# Mutating a nanobody against an anti-sigma factor antagonist

The target is an anti-sigma factor antagonist from Actinomycetota.

Target sequence: MDGPSVNFELADHEVDEVTHVIELAGEVDLYTAPEFKERLVGLIEGGKRRLVVDLTRTTFIDSTTLGVLVGGVKRLRPLGGALALVCRDPNITKIFEITGLDRVFPIYATRTEALAGVSSAAT

Starting nanobody: QLQLVESGGGLVQAGGSMRLSCAASGSISNYIVGWHRQAPGKQRELVAAILLGVGAADDSVKGRFTISRDNTKNTVYLQMNSLKVEDTAVYYCARLGLGINGYDYWGQGTQVTVSS

Predicted starting complex, target first:
């Protein structure tokens, strides 16, 4: 990787022993998705089972980043876990609806709703 | 700079078929690519998208329209079958991003006219 995008930011925080929020900002693409993947996989391997990925501050995301998210769901499902997204953009929700990705990871307008959703789905 | 050029539109009888092509000047394999249409006096609407190697069509055209991609030619296709008069529109190919300003590359469009 030649270097991360200047606009890319990644932050995360623990909600409880099995629940974690990952916040992404700026452009998440081929150059920055490896850092996101490493953090996501590390959290799952470390015992997190209920993950919220908040896209509210992203300005761009590509298929590489979507692949990281799908890979996270695939890792979580056999462990009884769940992953949800925070995103309000109706163009994105329509794309997910058409492609069926809304059945892979639910999308919520707020972090509070997403946290409630992963708690229910992870049972 | 990515450029998208649509082709393949024209006049077709209802019940007929038509294939639209969207040729890109660069790689589109990692992006969400979609076909949109805009009929006179209506808002532009997404009719099909391809991402993660999977194509899907909106319910309004499901079973009639199929999106596909040839990455070696940097080209996305829209196969339209069983065409109806209400499918008459300008069809646009687009590379779509996610986020607040998520659409950033659009073609100029190709007219499809379905006559009864």

All structures and outcomes here are model predictions, not experimental measurements.

Mutant 1. With N30T in CDR1 and L51I and L52G in CDR2, the binder is predicted to hold the target more tightly. T30 keeps the backbone hydrogen bonds to target S63 and adds packing and a hydrogen bond with target D62. I51 trades target L101 for S63 and I95, while glycine at 52 gives up nearly all of leucine's contacts. The three arrive together, so none gets individual credit, and all carry forward.

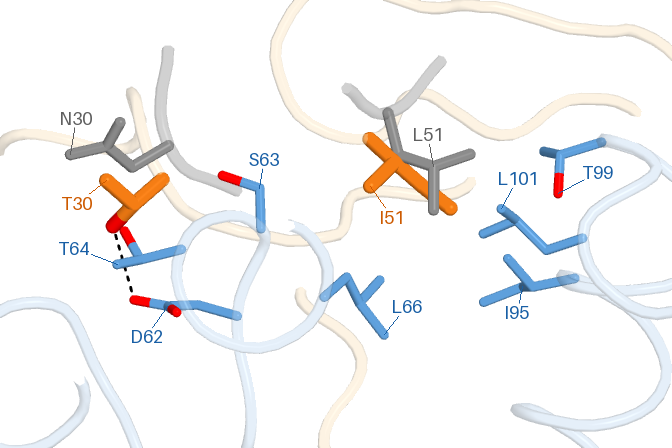
L51I and N30T near target D62, S63, L66 and I95, with old side chains in gray, new ones in orange and target residues in blue. Here and below, any dashes link polar atoms that lie close in one sampled model; the text counts only contacts that most of the models share.

Mutant 2. Next is L98P, in CDR3. Predicted verdict: a large loss. The leucine lies against target T58, I61, D89 and I92, and with proline the binder cannot be placed reliably. Proline is shorter and restricts the backbone, so it may not suit the way this loop currently sits. L98 stays.

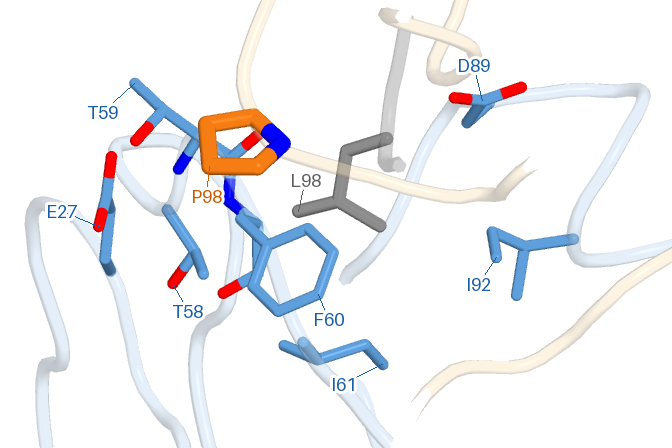
L98P overlaid on the earlier design's pose, near target T58, I61, D89 and I92.

Mutant 3. I32L, in CDR1, sharply weakens predicted affinity. I32 touches target D62 and the hydrophobic pair L66 and I95, whereas the mutant has no dependable bound position. Leucine is the same size but branches one carbon farther from the backbone, which suggests that shape matters here as well as greasiness. I32 stays.

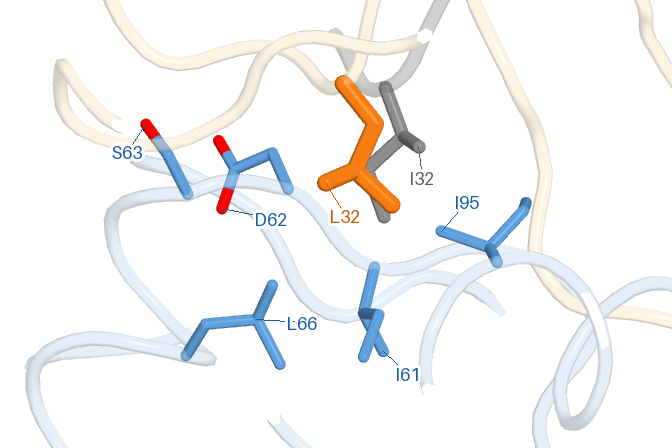
I32L beside target D62, L66 and I95.

Mutant 4. For V54I and A56G, both in CDR2, the computed effect on binding is favorable. V54 has no lasting contact, while the longer isoleucine just reaches target L66, T99 and L101. Removing the methyl group at 56 loosens contact with target I98 and T99, and binder A49 takes over from binder D58 against I98. The loop may be settling differently on this largely hydrophobic patch. Both mutations join the best design so far.

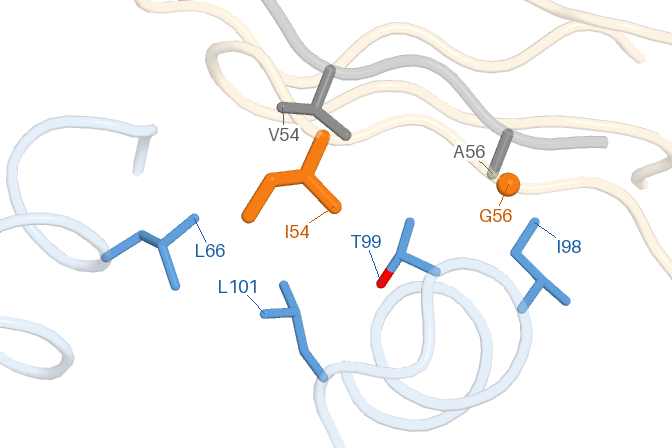
V54I and A56G near target L66, I98, T99 and L101.

Mutant 5. With T30Y, I51F and R95F, one in each CDR, modelled binding is far weaker. Y30 reaches target L30 and T64 but loses a hydrogen bond to S63. F51 spreads onto target D62, F96 and L101, while F95 gives up the arginine's contact with target F60. Binder A49 and Y103 also lose their packing, so the new rings may be displacing other parts of the interface. None is kept.

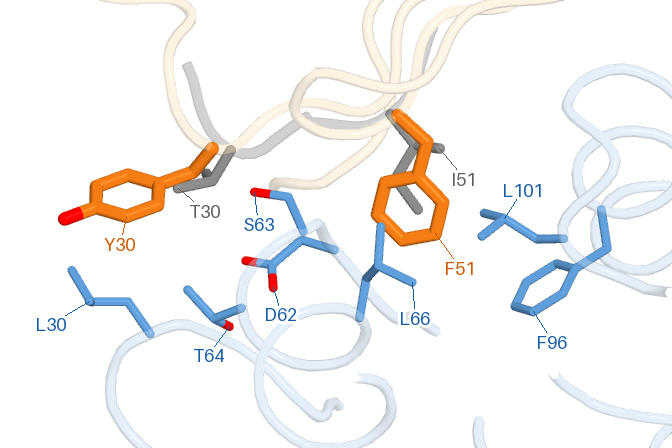
T30Y and I51F among target L30, S63, T64, F96 and L101.

Mutant 6. L98P returns, now on the design carrying V54I and A56G. Predicted verdict: a gain. By this point L98 rests on target T59 and F60, away from its earlier partners. Proline keeps the F60 contact, and binder I51, I54 and D58 gain packing on target D62, L101 and I98, respectively. A plausible reading is that the repositioned loop no longer needs leucine's reach and can benefit from proline's stiffness. P98 carries forward.

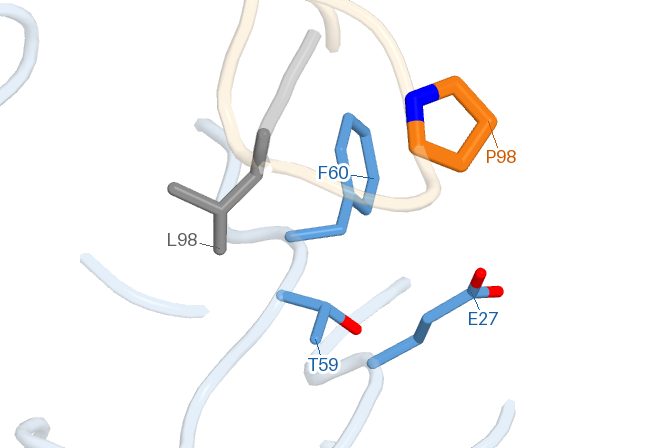
L98P near target E27, T59 and F60, with the previous binder overlaid on the new pose.

Mutant 7. I100V, in CDR3, leaves predicted affinity about where it is. Either residue makes a backbone-to-backbone hydrogen bond with target T59. That bond uses no side-chain atoms, which probably explains why trimming one carbon matters so little. The best design so far keeps I100.

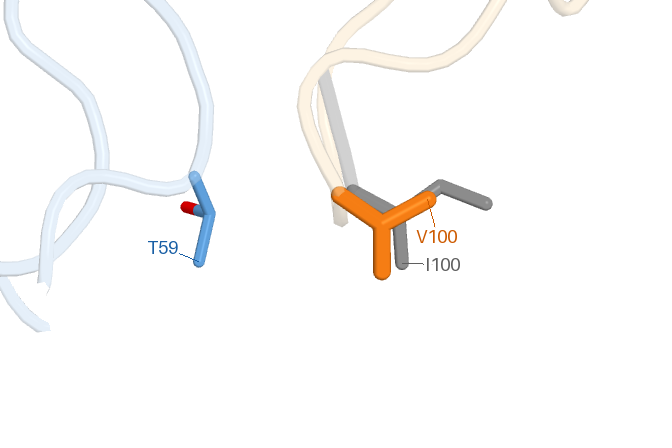
I100V beside target T59.

Mutant 8. For Y31M in CDR1 with L96I and G97M in CDR3, the computed effect is strongly unfavorable. Position 31 loses target F60, which M97 now touches, and position 96 moves from target N91 to I95. Some packing appears elsewhere, but binder G99 and I100 lose their backbone bonds to target T59. Extra packing seems a poor trade for that pairing, and the set is dropped.

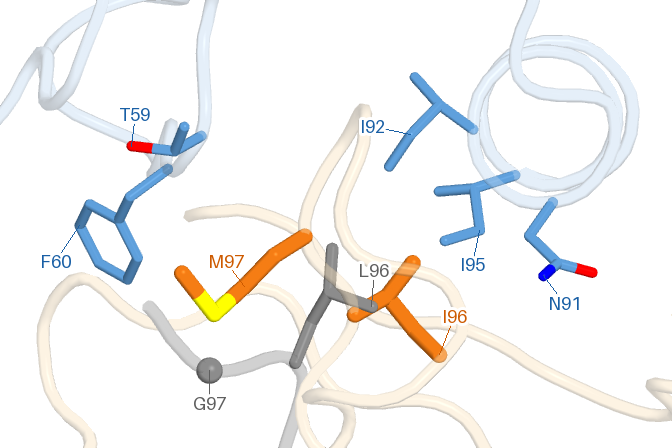
L96I and G97M near target T59, F60, N91 and I95.

Mutant 9. With T30N, which restores the starting CDR1 residue, the binder is expected to bind less tightly. Locally, asparagine looks reasonable, touching target D62 and hydrogen bonding to S63. Over in CDR3, however, I100 and N101 lose bonds to the target backbone at T58 and T59. Threonine stays, and its advantage may lie in seating the binder so that both loops engage.

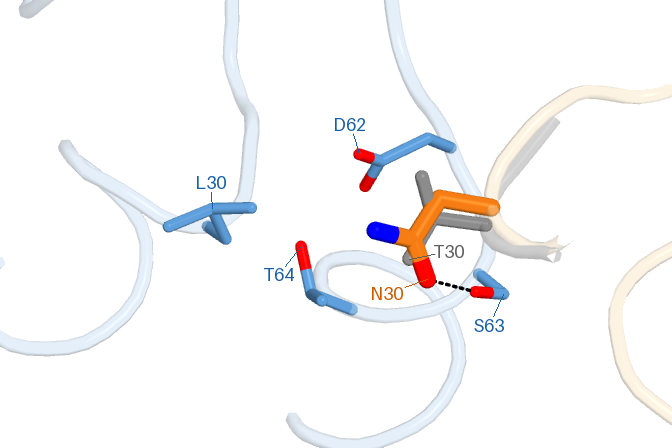
T30N near target L30, D62, S63 and T64.

Mutant 10. This one combines D58Y in CDR2 with L96V and G99S in CDR3. Predicted verdict: a large loss. Beforehand, D58 forms a salt bridge with target K94 and touches I98, L96 meets target N91, and G99 pairs with the backbone of target T59. The mutant yields no trustworthy complex. Losing the negative charge, leucine's reach or glycine's flexibility could each contribute, and all three mutations are discarded.

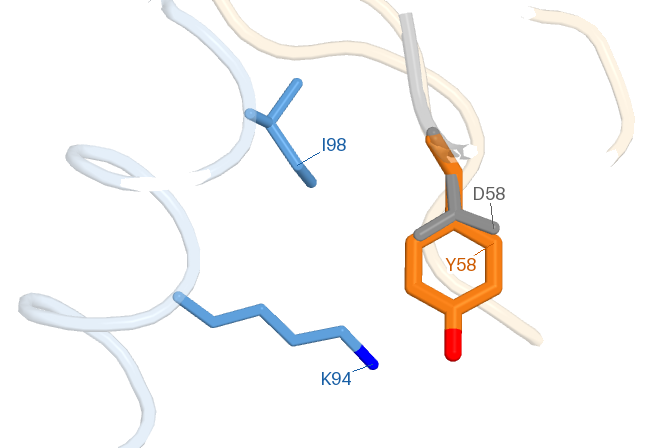
D58Y beside target K94 and I98.

Mutant 11. L96V on its own lowers predicted affinity. Leucine rests against target N91, whereas valine only grazes target F60, I92 and I95. Binder I32 picks up target I61 and D62, evidently without making up the difference. Valine is probably too short for this spot, though it does not reproduce the full loss of the previous mutant. L96 stays.

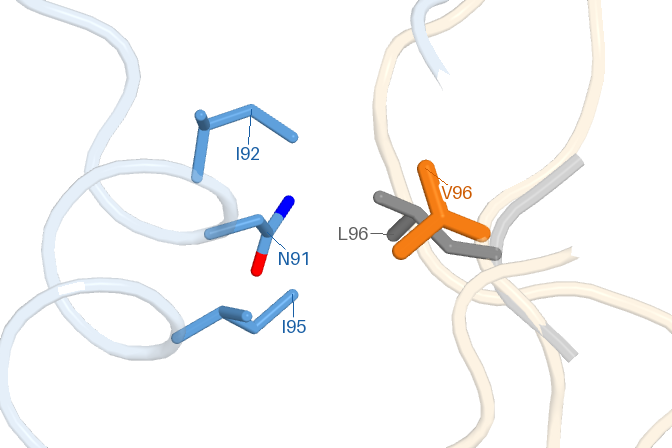
L96V near target N91, I92 and I95.

Mutant 12. For I51V, in CDR2, the modelled effect on binding is unfavorable. Valine keeps target S63 and L66 and exchanges D62 for L101. CDR1 gains some packing, but binder I100 and N101 lose hydrogen bonds to the backbone of target T58 and T59. As with T30N, a small change near target S63 seems to unsettle CDR3. I51 stays.

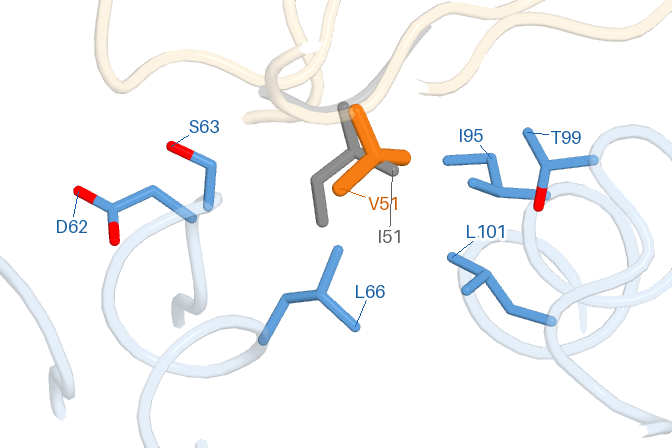
I51V among target D62, S63, L66 and L101.

Mutant 13. With I100N, in CDR3, the binder is predicted to bind more tightly. The backbone bond to target T59 remains, while neighboring N101 gains packing on target D89 and loses a bond to the backbone of target I61. These contacts do not clearly explain the gain. Since neither isoleucine nor valine packs against the target here, a polar side chain may simply suit the position better. N100 carries forward.

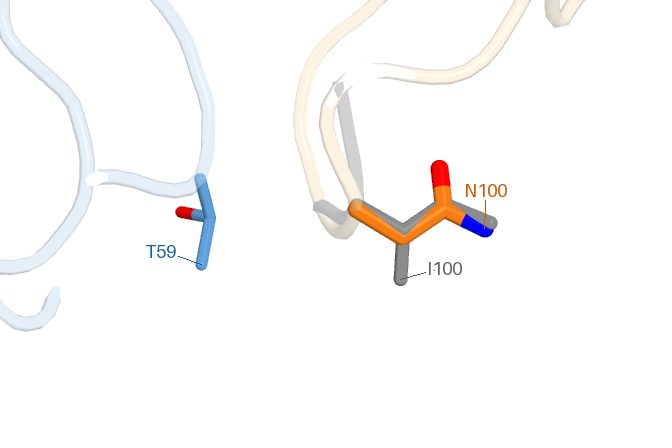
I100N beside target T59.

Mutant 14. Next come G52N in CDR2 and L96I and G97D in CDR3. Predicted verdict: a large loss. Position 52 still only brushes target S63, and I96 keeps target I95 but loses N91. D97 puts a negative charge against the nonpolar target F60, which may be costly if it must shed water. CDR2 contacts also shift, with I54 leaving target L101. No single cause is isolated, and none of the mutations is kept.

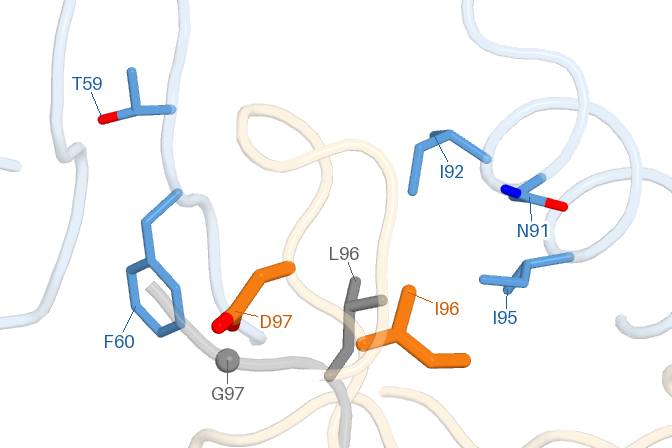
L96I and G97D near target T59, F60, N91 and I95.

Mutant 15. The combination of T30Q and Y31F in CDR1 with G52P in CDR2 greatly weakens predicted affinity. Q30 loses the hydrogen bonds to target S63, and F31 only skims target F60. P52 now presses on S63, while binder I51 loses both that residue and D62, and N100 loses its bond to target T59. The fit around S63 appears easy to disturb. The best design so far is unchanged.

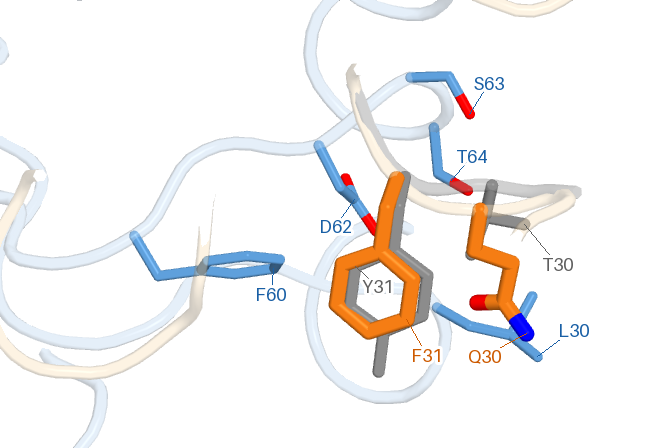
T30Q and Y31F near target L30, F60, D62 and S63.

Mutant 16. For Y31W, in CDR1, the computed effect is unfavorable. Tyrosine lies against target F60, but tryptophan finds no stable partner. Its neighbors T30 and I32 gain some packing, while I51 loses target D62. The larger ring probably cannot take up tyrosine's position, so Y31 stays.

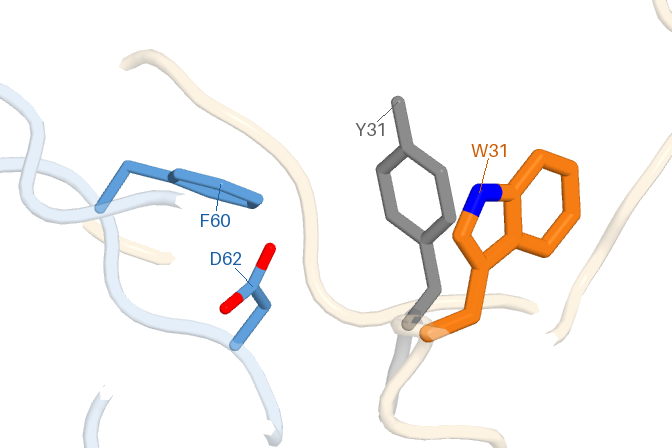
Y31W beside target F60 and D62.

Mutant 17. With T30N again, this time alongside N100, modelled binding is far weaker. Asparagine once more touches target D62 and bonds to S63, and once more CDR3 loses contacts. L96 leaves target I95, and N100 and N101 lose bonds to the backbone of target T59 and T58, respectively. The repeat supports the idea that position 30 influences how CDR3 sits. T30 stays.

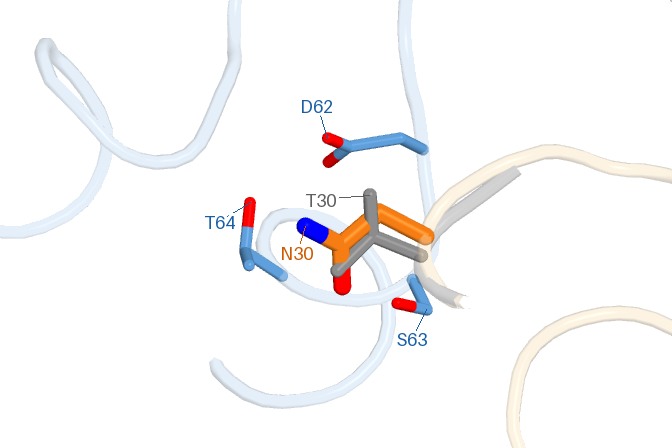
T30N near target D62, S63 and T64.

Mutant 18. Here the mutation is N101K, in CDR3. Predicted verdict: a loss. N101 hydrogen bonds to the target backbone at T58, T59 and F60, bonds to target D89 and N91, and nestles against I92. Lysine holds none of these contacts. Although its charge might seem a match for D89, its long side chain probably cannot replace a compact amide that both donates and accepts hydrogen bonds. N101 stays.

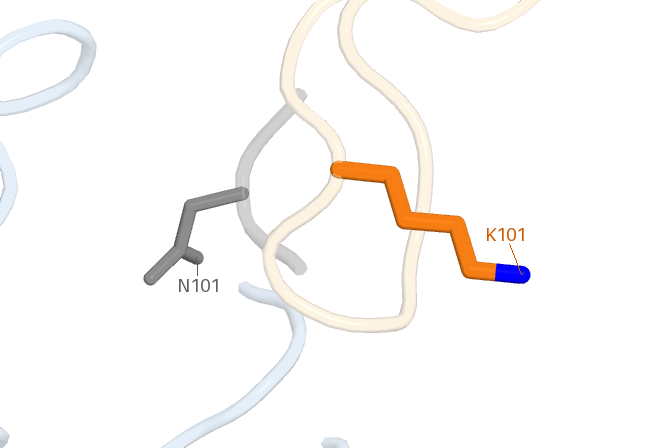
N101K, with the previous binder overlaid on the new pose.

The best design overall is mutant 13, which carries N30T, L51I, L52G, V54I, A56G, L98P and I100N. It is predicted to bind far better than the starting nanobody, and its interface is modelled with confidence.

Final sequence: QLQLVESGGGLVQAGGSMRLSCAASGSISTYIVGWHRQAPGKQRELVAAIIGGIGGADDSVKGRFTISRDNTKNTVYLQMNSLKVEDTAVYYCARLGPGNNGYDYWGQGTQVTVSS

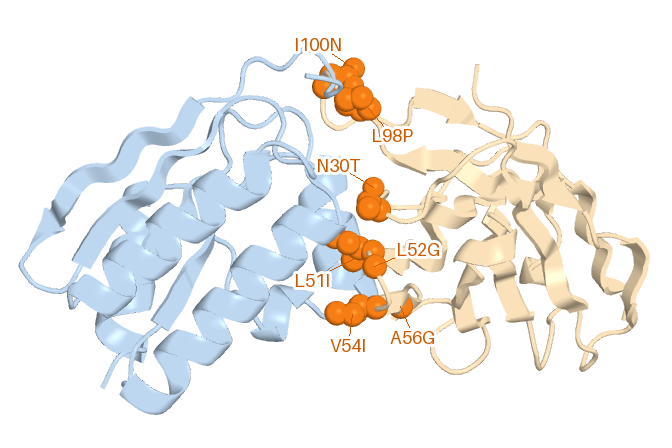
The whole final complex, with the target in pale blue, the binder in pale orange and side chains that differ from the start as orange spheres.

So what does this target want from a binder? The predictions favor a CDR3 that pairs with the target backbone around T59, using binder G99, N100 and N101. Asparagine is preferred to lysine at 101 and to isoleucine at 100. A second anchor joins the backbone of binder position 30 to target S63, and threonine beats asparagine there in both direct comparisons.

Around these hydrogen bonds, the predictions favor closely fitted, mostly nonpolar side chains. These are isoleucine at 32 against target I95, isoleucine at 51 against target S63 and L66, leucine at 96 against target N91 and I95, and tyrosine at 31 against target F60. Binder L46, A49 and I54 cover target I98, I95 and L101, respectively. Binder D58 supplies a negative charge for target K94, though its value is never tested alone. Proline at 98 helps only in the design that already has I54 and G56, so a rejected mutation can deserve another try once the pose shifts.

The predictions argue against shortening 51 or 96 to valine, moving the branch at 32, or enlarging the ring at 31. They also disfavor the combinations that put bulky residues near target S63 or give G97 a side chain. Above all, they favor preserving the backbone pairing with target T59: every mutant seen to lose part of it has weaker predicted binding, even when it gains packing elsewhere.